Student: The target is a DUF6950 domain-containing protein from Ancylobacter mangrovi, possibly just one domain of it: MTADLTAFLRRMASEPFAWGRFDCALTVADWWLANHGHDPAAPLRGTYATREECRAVLVREGGLLRLVARLAASAGASRLNEARPGAFGIVRQRDEHLAMVCTPGMRWAAKSESGIVAVAHPHLVAMWSV

The binder is a nanobody, numbered sequentially along its chain, and it starts as: QVQLQESGGGLVQAGGSLRLSCAASGSTFSILFMGWYRQAPGKQRELVAVIADESTDYADSVKGRFTISRDNAKNTVYLQMDSLRPEDTAVYYCNAFVLGRVAEDYWGQGTQVTVSS

The two are predicted to dock like this:
Amino acid sequence: MTADLTAFLRRMASEPFAWGRFDCALTVADWWLANHGHDPAAPLRGTYATREECRAVLVREGGLLRLVARLAASAGASRLNEARPGAFGIVRQRDEHLAMVCTPGMRWAAKSESGIVAVAHPHLVAMWSV
Amino acid sequence: QVQLQESGGGLVQAGGSLRLSCAASGSTFSILFMGWYRQAPGKQRELVAVIADESTDYADSVKGRFTISRDNAKNTVYLQMDSLRPEDTAVYYCNAFVLGRVAEDYWGQGTQVTVSS
């Protein structure tokens, strides 16, 4: 039932980071799209192209957690209490939030401006089943 | 396929330092991230540190004492272990998360670290 997580991770690794096309939030939306055929982030794609423009979108939406929770709820995603491969979630890293996907072996990965971020003991604020 | 070769383990007194190395070979372009785990006798294997492109993460028990780093030119990951304690005694395993036909973990053979009091 889950789409090919390995293929998704290969794309995350190989595709260059780009605000508004391939960033930490939109890669999670791509994962949802691959599994369900519907893109909850479609209205956001291409509407920003810089870090500053992305920050403005997040301010308007009330932050990354609130945005992702809203999109997950509208898409019908089920909340999870325990991580599993393919889950997506919001991880708190220092004073920031990241949208991440749980890999096999239970490390969490995201695409960021500086490349792949991997976290083994995430501070998960919220997570959902894909 | 990815092969991992660890080195640098040994016996050291509490408060001392060791540096572990892990050389990766084979299909290294398929590695998404690498890390170090450890397993003490009678305990489950636990994460020590993970490194991806420019990010690192550590178990709370080693934060501030251990440093993971990478030499991309040599496909080698290091674990610098300072202020060692007897509780750090374990077999340390190098790990690579590899995106082959399936996404899966590869492991080295392990290197023993013994910290005497």

Where do they meet?

Tutor: The target offers helical T6, L9, R10 and A13, strand residues including T103, R107 and I116 to V119, and loop residues including P104, S114, G115, A120 and H121. The binder's CDR2 follows the stretch from S114 to H121, CDR3 reaches the helix and P104, and CDR1 lies between. Binder Y37, N95 and D105 gather around target R107. All structures and outcomes here are computed, with no assay behind them.

Student: Binder D57 touches target V119 and hydrogen-bonds to the backbone of A120 and H121. Does swapping D to M at position 57 damage the interface?

Tutor: Yes, predicted binding suffers badly, and no reliable complex emerges. Methionine lacks the carboxylate oxygens that accept hydrogen bonds from backbone NH groups, which probably costs an anchor.

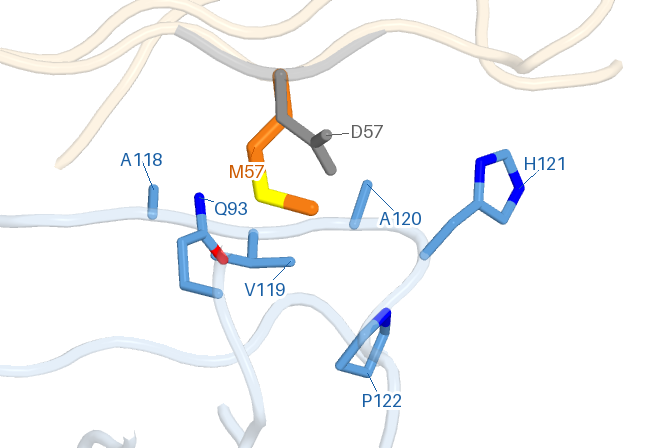
D to M at 57, overlaid on the earlier pose near target V119, A120 and H121, with the old side chain gray, the new one orange and target residues blue. These views use one predicted model apiece and draw its polar contacts as dashes; the text goes by what most predictions agree on, which may be fewer bonds.

Student: Binder A52 sits against target I116, V117 and A118. How would you classify the effect of A to L at position 52?

Tutor: Predicted binding is sharply decreased, and the binder's placement becomes uncertain. A methyl group fits close to that strand, whereas leucine may push CDR2 away from it.

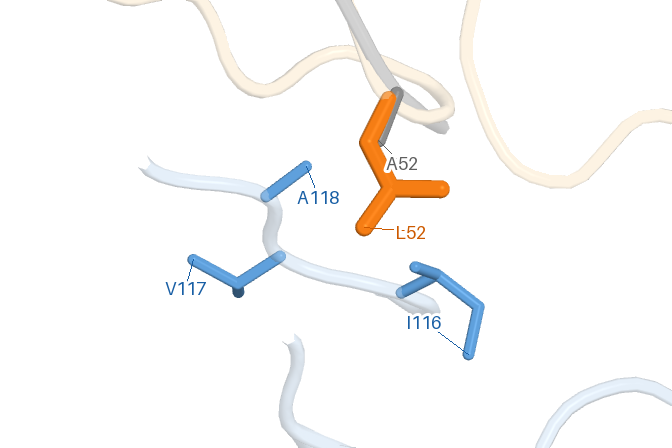
A to L at 52, overlaid on the earlier pose beside target I116, V117 and A118.

Student: Binder F97 contacts target L9, T103 and P104. Would F to V at position 97 compromise the hold?

Tutor: Yes, the modelled hold weakens greatly, with no dependable pose. Valine is short and branches right beside the backbone, so it may not reach across to this patch.

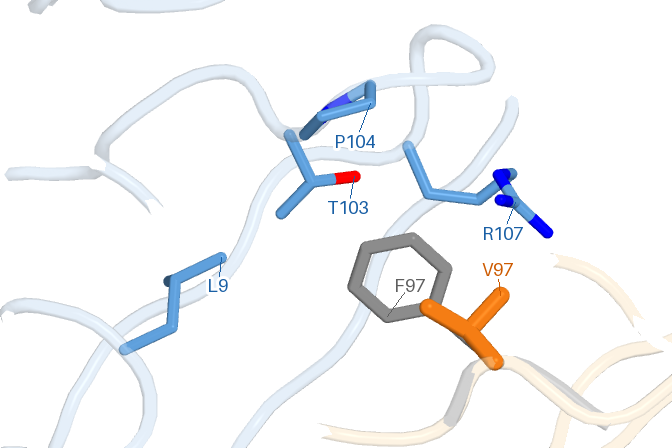
F to V at 97, overlaid on the earlier pose near target L9, T103 and P104.

Student: In CDR1, L32 rests on target A13 and I116. Does L to V at position 32 harm the interface?

Tutor: Yes, binding is predicted to suffer heavily, and the docking is unsure. Valine is still hydrophobic, but perhaps too short to fill the space between the target's helix and strand.

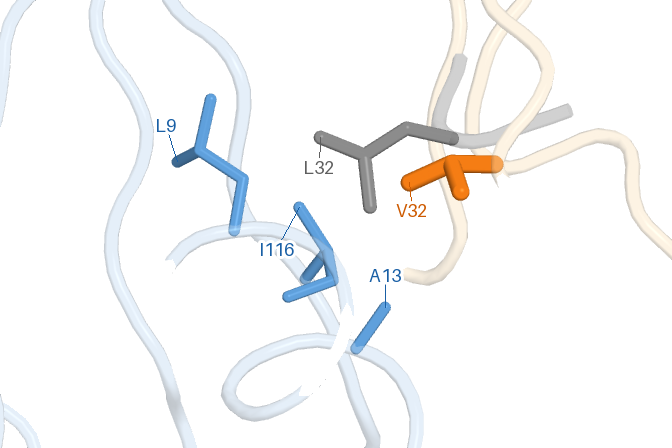
L to V at 32, with target L9, A13 and I116.

Student: Binder S55 touches target V117 and hydrogen-bonds to the A118 backbone. Does S to D at position 55 increase binding, decrease it or leave it unchanged?

Tutor: It decreases greatly in the prediction, leaving no trustworthy arrangement. Serine's hydroxyl can donate a hydrogen bond, which charged aspartate cannot, and burying that charge is probably costly too.

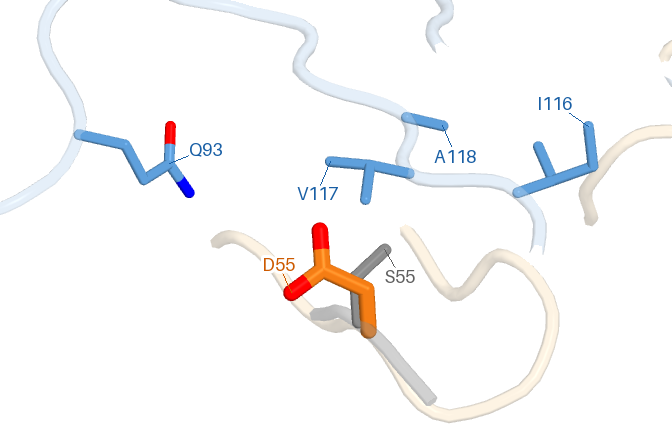
S to D at 55, overlaid on the earlier pose beside target V117 and A118.

Student: Back to binder L32, against target A13 and I116. Would L to K at position 32 loosen the hold?

Tutor: Yes, the computed hold is far weaker, with no settled pose. Lysine has length, but it likely brings a charge among nonpolar side chains that cannot compensate for it.

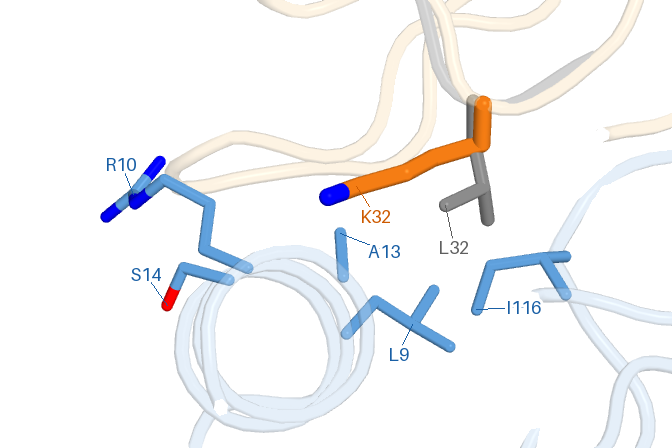
L to K at 32, overlaid on the earlier pose near target R10, A13 and I116.

Student: At that same contact with target A13 and I116, does L to Y at position 32 damage the interface?

Tutor: Yes, predicted binding suffers severely, and the complex is again ill defined. The ring may be too bulky. Together, these swaps suggest a space suited to leucine's size and nonpolar character.

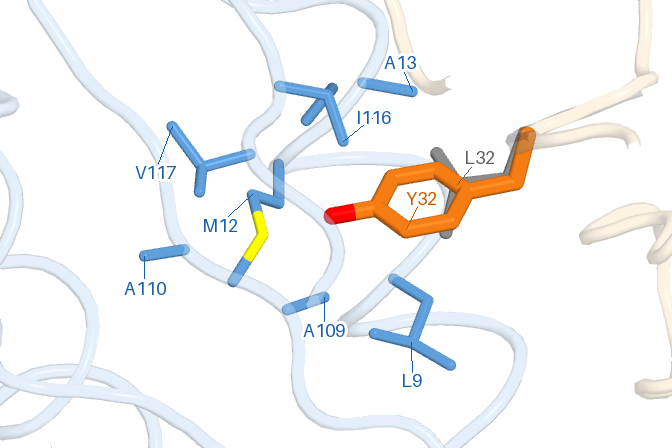
L to Y at 32, overlaid on the earlier pose near target L9, A13 and I116.

Student: Binder F97 still meets target L9, T103 and P104. How do you classify F to L at position 97?

Tutor: Predicted binding is increased, and this becomes the best design so far. L97 keeps target T103 and P104 but gives up L9. Elsewhere, binder V50 gains target A120, while binder L32 loses target A13. Leucine may offer reach that valine lacks without the ring's bulk, though the contacts alone don't explain the gain.

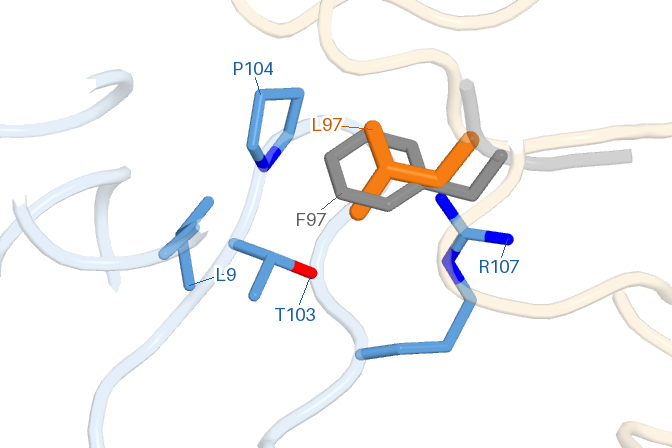
F to L at 97, with target L9, T103 and P104.

Student: With L97 carried forward, binder D57 touches target V119 and A120 and still bonds to the A120 and H121 backbone. Would D to T at position 57 compromise the hold?

Tutor: Yes, it is expected to weaken drastically, and no clear binding mode appears. Threonine is polar, but its hydroxyl probably cannot reproduce the carboxylate's reach and geometry.

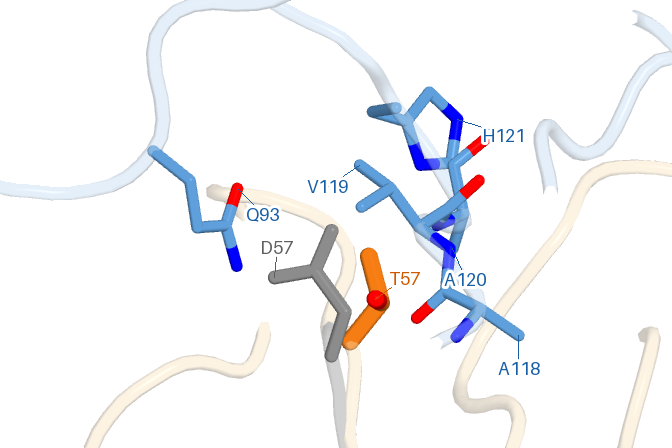
D to T at 57, overlaid on the earlier pose near target V119, A120 and H121.

Student: Binder V102 only grazes target T6. Does V to T at position 102 hurt the interface?

Tutor: Yes, predicted binding falls a long way. T102 grazes target T6 just as valine does, while distant binder D53 loses its packing against target I116. The local contacts don't account for so large a drop.

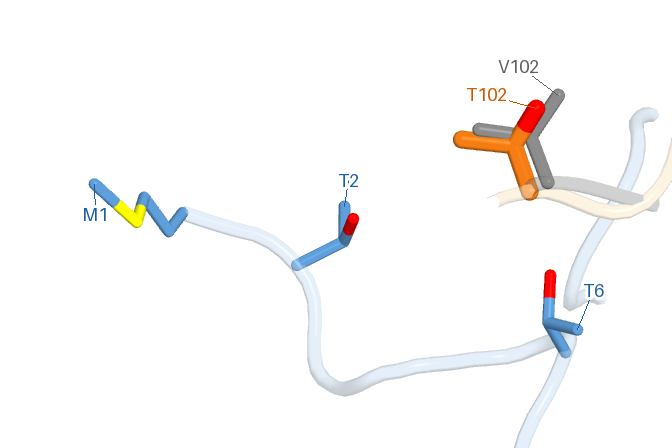
V to T at 102, with target M1, T2 and T6.

Student: Binder A103 touches target T6 and P104, and its backbone hydrogen-bonds to T6. Which way does A to G at position 103 move binding?

Tutor: Steeply down, by prediction, with no credible pose. Glycine removes the methyl group and frees the backbone, so CDR3 may lose both packing and the shape that presents its hydrogen bond.

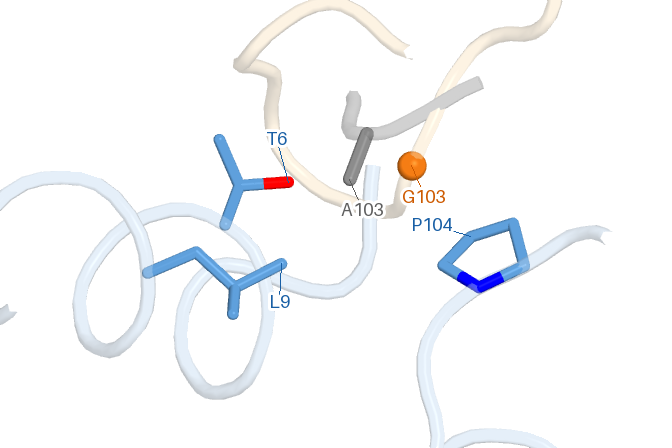
A to G at 103, overlaid on the earlier pose near target T6 and P104.

Student: Binder L99 lies against target L9 and R10, with a backbone hydrogen bond to R10. Would L to N at position 99 compromise the hold?

Tutor: Yes, the modelled hold is much poorer, and the binder finds no definite seat. Asparagine is similar in size, but its polar amide probably suits neither target L9 nor the hydrocarbon stem of R10.

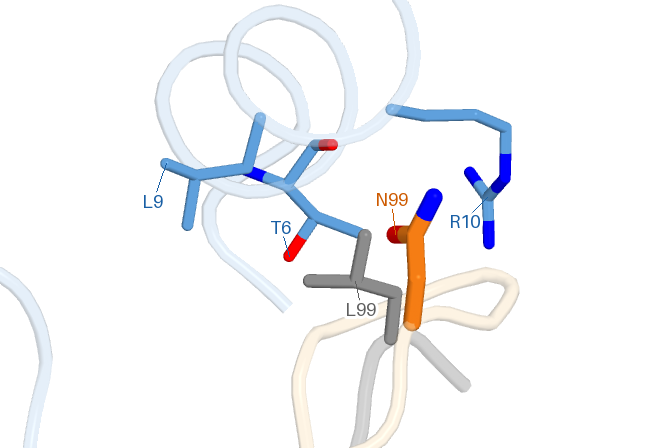
L to N at 99, overlaid on the earlier pose near target L9 and R10.

Student: Return to binder D57, beside target V119 and bonded to the A120 and H121 backbone. Does D to F at position 57 damage the interface?

Tutor: Yes, predicted binding suffers greatly, and the pose is unresolved. Like methionine and threonine, phenylalanine lacks the carboxylate, and extra hydrophobic surface apparently cannot replace it.

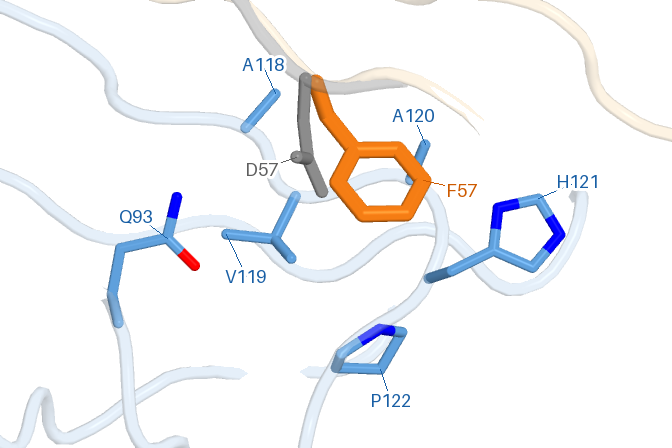
D to F at 57, overlaid on the earlier pose near target V119, A120 and H121.

Student: Binder V102 has that faint contact with target T6. How would you classify V to Q at position 102?

Tutor: Predicted binding is decreased, though less than with threonine. Q102 also just brushes target T6, and binder L99 gains contact with T6. Both replacements are polar, so valine may help shape the loop, but the contacts leave this unexplained.

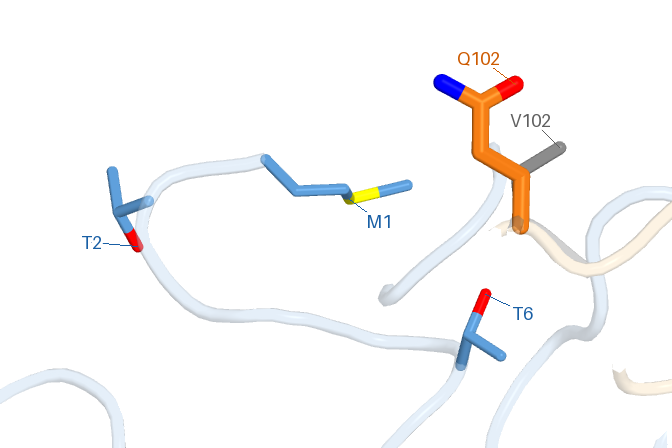
V to Q at 102, with target M1, T2 and T6.

Student: Binder L99 still touches target L9 and R10, its backbone bonded to R10. Would L to I at position 99 weaken the hold?

Tutor: Unlikely; the hold is predicted to tighten, making this the best design so far. I99 keeps both neighbours, although its backbone bond goes. Binder L32 regains target A13, and binder A103 loses target P104. Unlike asparagine, isoleucine stays nonpolar, and its branching may seat the loop better.

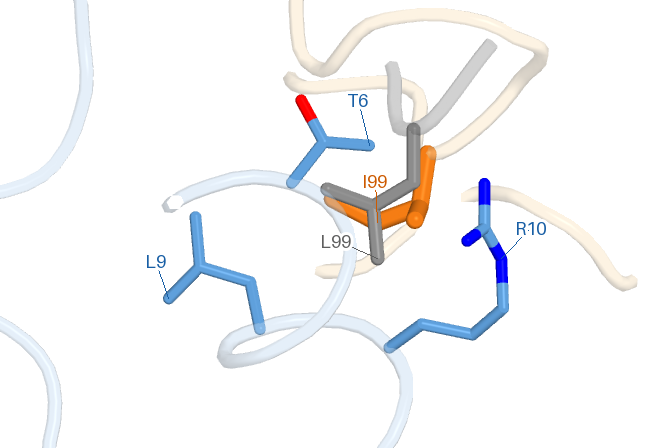
L to I at 99, with target T6, L9 and R10.

Student: With L97 and I99 in place, binder D53 touches target G115 and I116 and hydrogen-bonds to the I116 backbone, partly through its own backbone. Does D to G at position 53 damage the interface?

Tutor: Yes, predicted binding suffers badly. G53 makes no lasting contact with the target, binder A52 loses target V117, and binder E54 loses target S114. Removing the side chain and adding flexibility probably unsettles this part of CDR2.

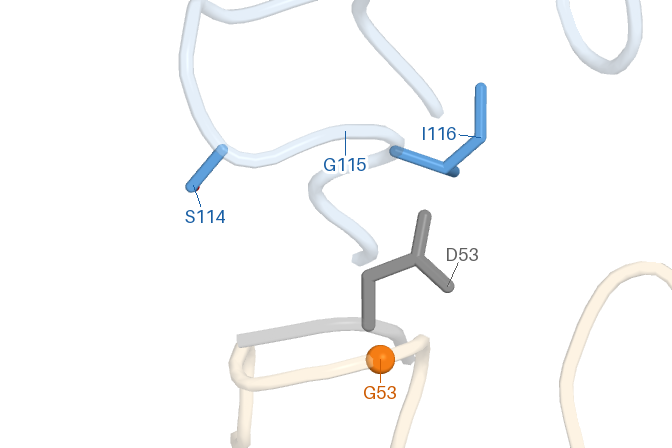
D to G at 53, with target S114, G115 and I116.

Student: Which design comes out best overall?

Tutor: The one combining F to L at position 97 and L to I at position 99. It is predicted to bind far better than the start, with a confidently modelled interface. Its sequence is: QVQLQESGGGLVQAGGSLRLSCAASGSTFSILFMGWYRQAPGKQRELVAVIADESTDYADSVKGRFTISRDNAKNTVYLQMDSLRPEDTAVYYCNALVIGRVAEDYWGQGTQVTVSS

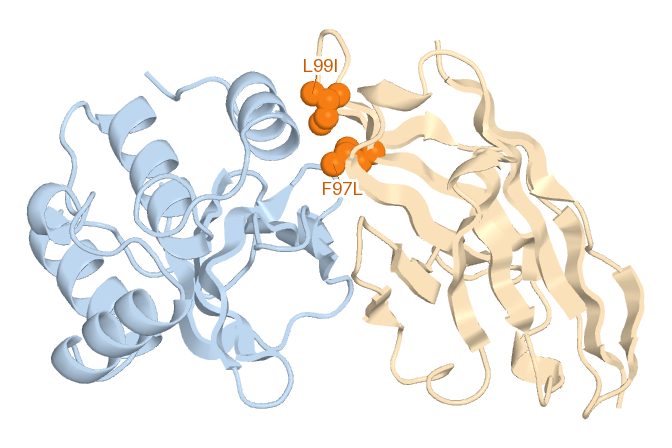
The whole final complex, with the target pale blue, the binder pale orange and the side chains changed from the start as orange spheres.

Student: So what does this target want from a binder?

Tutor: Along the target's stretch from G115 to H121, the predictions favor a close fit and hydrogen bonds to backbone: small alanine at binder position 52, serine at 55, and aspartates at 53 and 57.

Elsewhere they favor medium-sized aliphatic side chains: leucine at 32 against target A13 and I116, leucine at 97 against target T103, and isoleucine at 99 against target L9 and R10. Binder V102 and A103 seem worth keeping. Binder Y37 and N95 hydrogen-bond to target R107, and binder D105 forms a salt bridge with it, though no swap tests these.

They disfavor bulk at binder positions 32 and 52, short valine at 32 and 97, charge at 32 and 55, polar replacements at 99 and 102, glycine at 53 and 103, and losing the carboxylate at 57.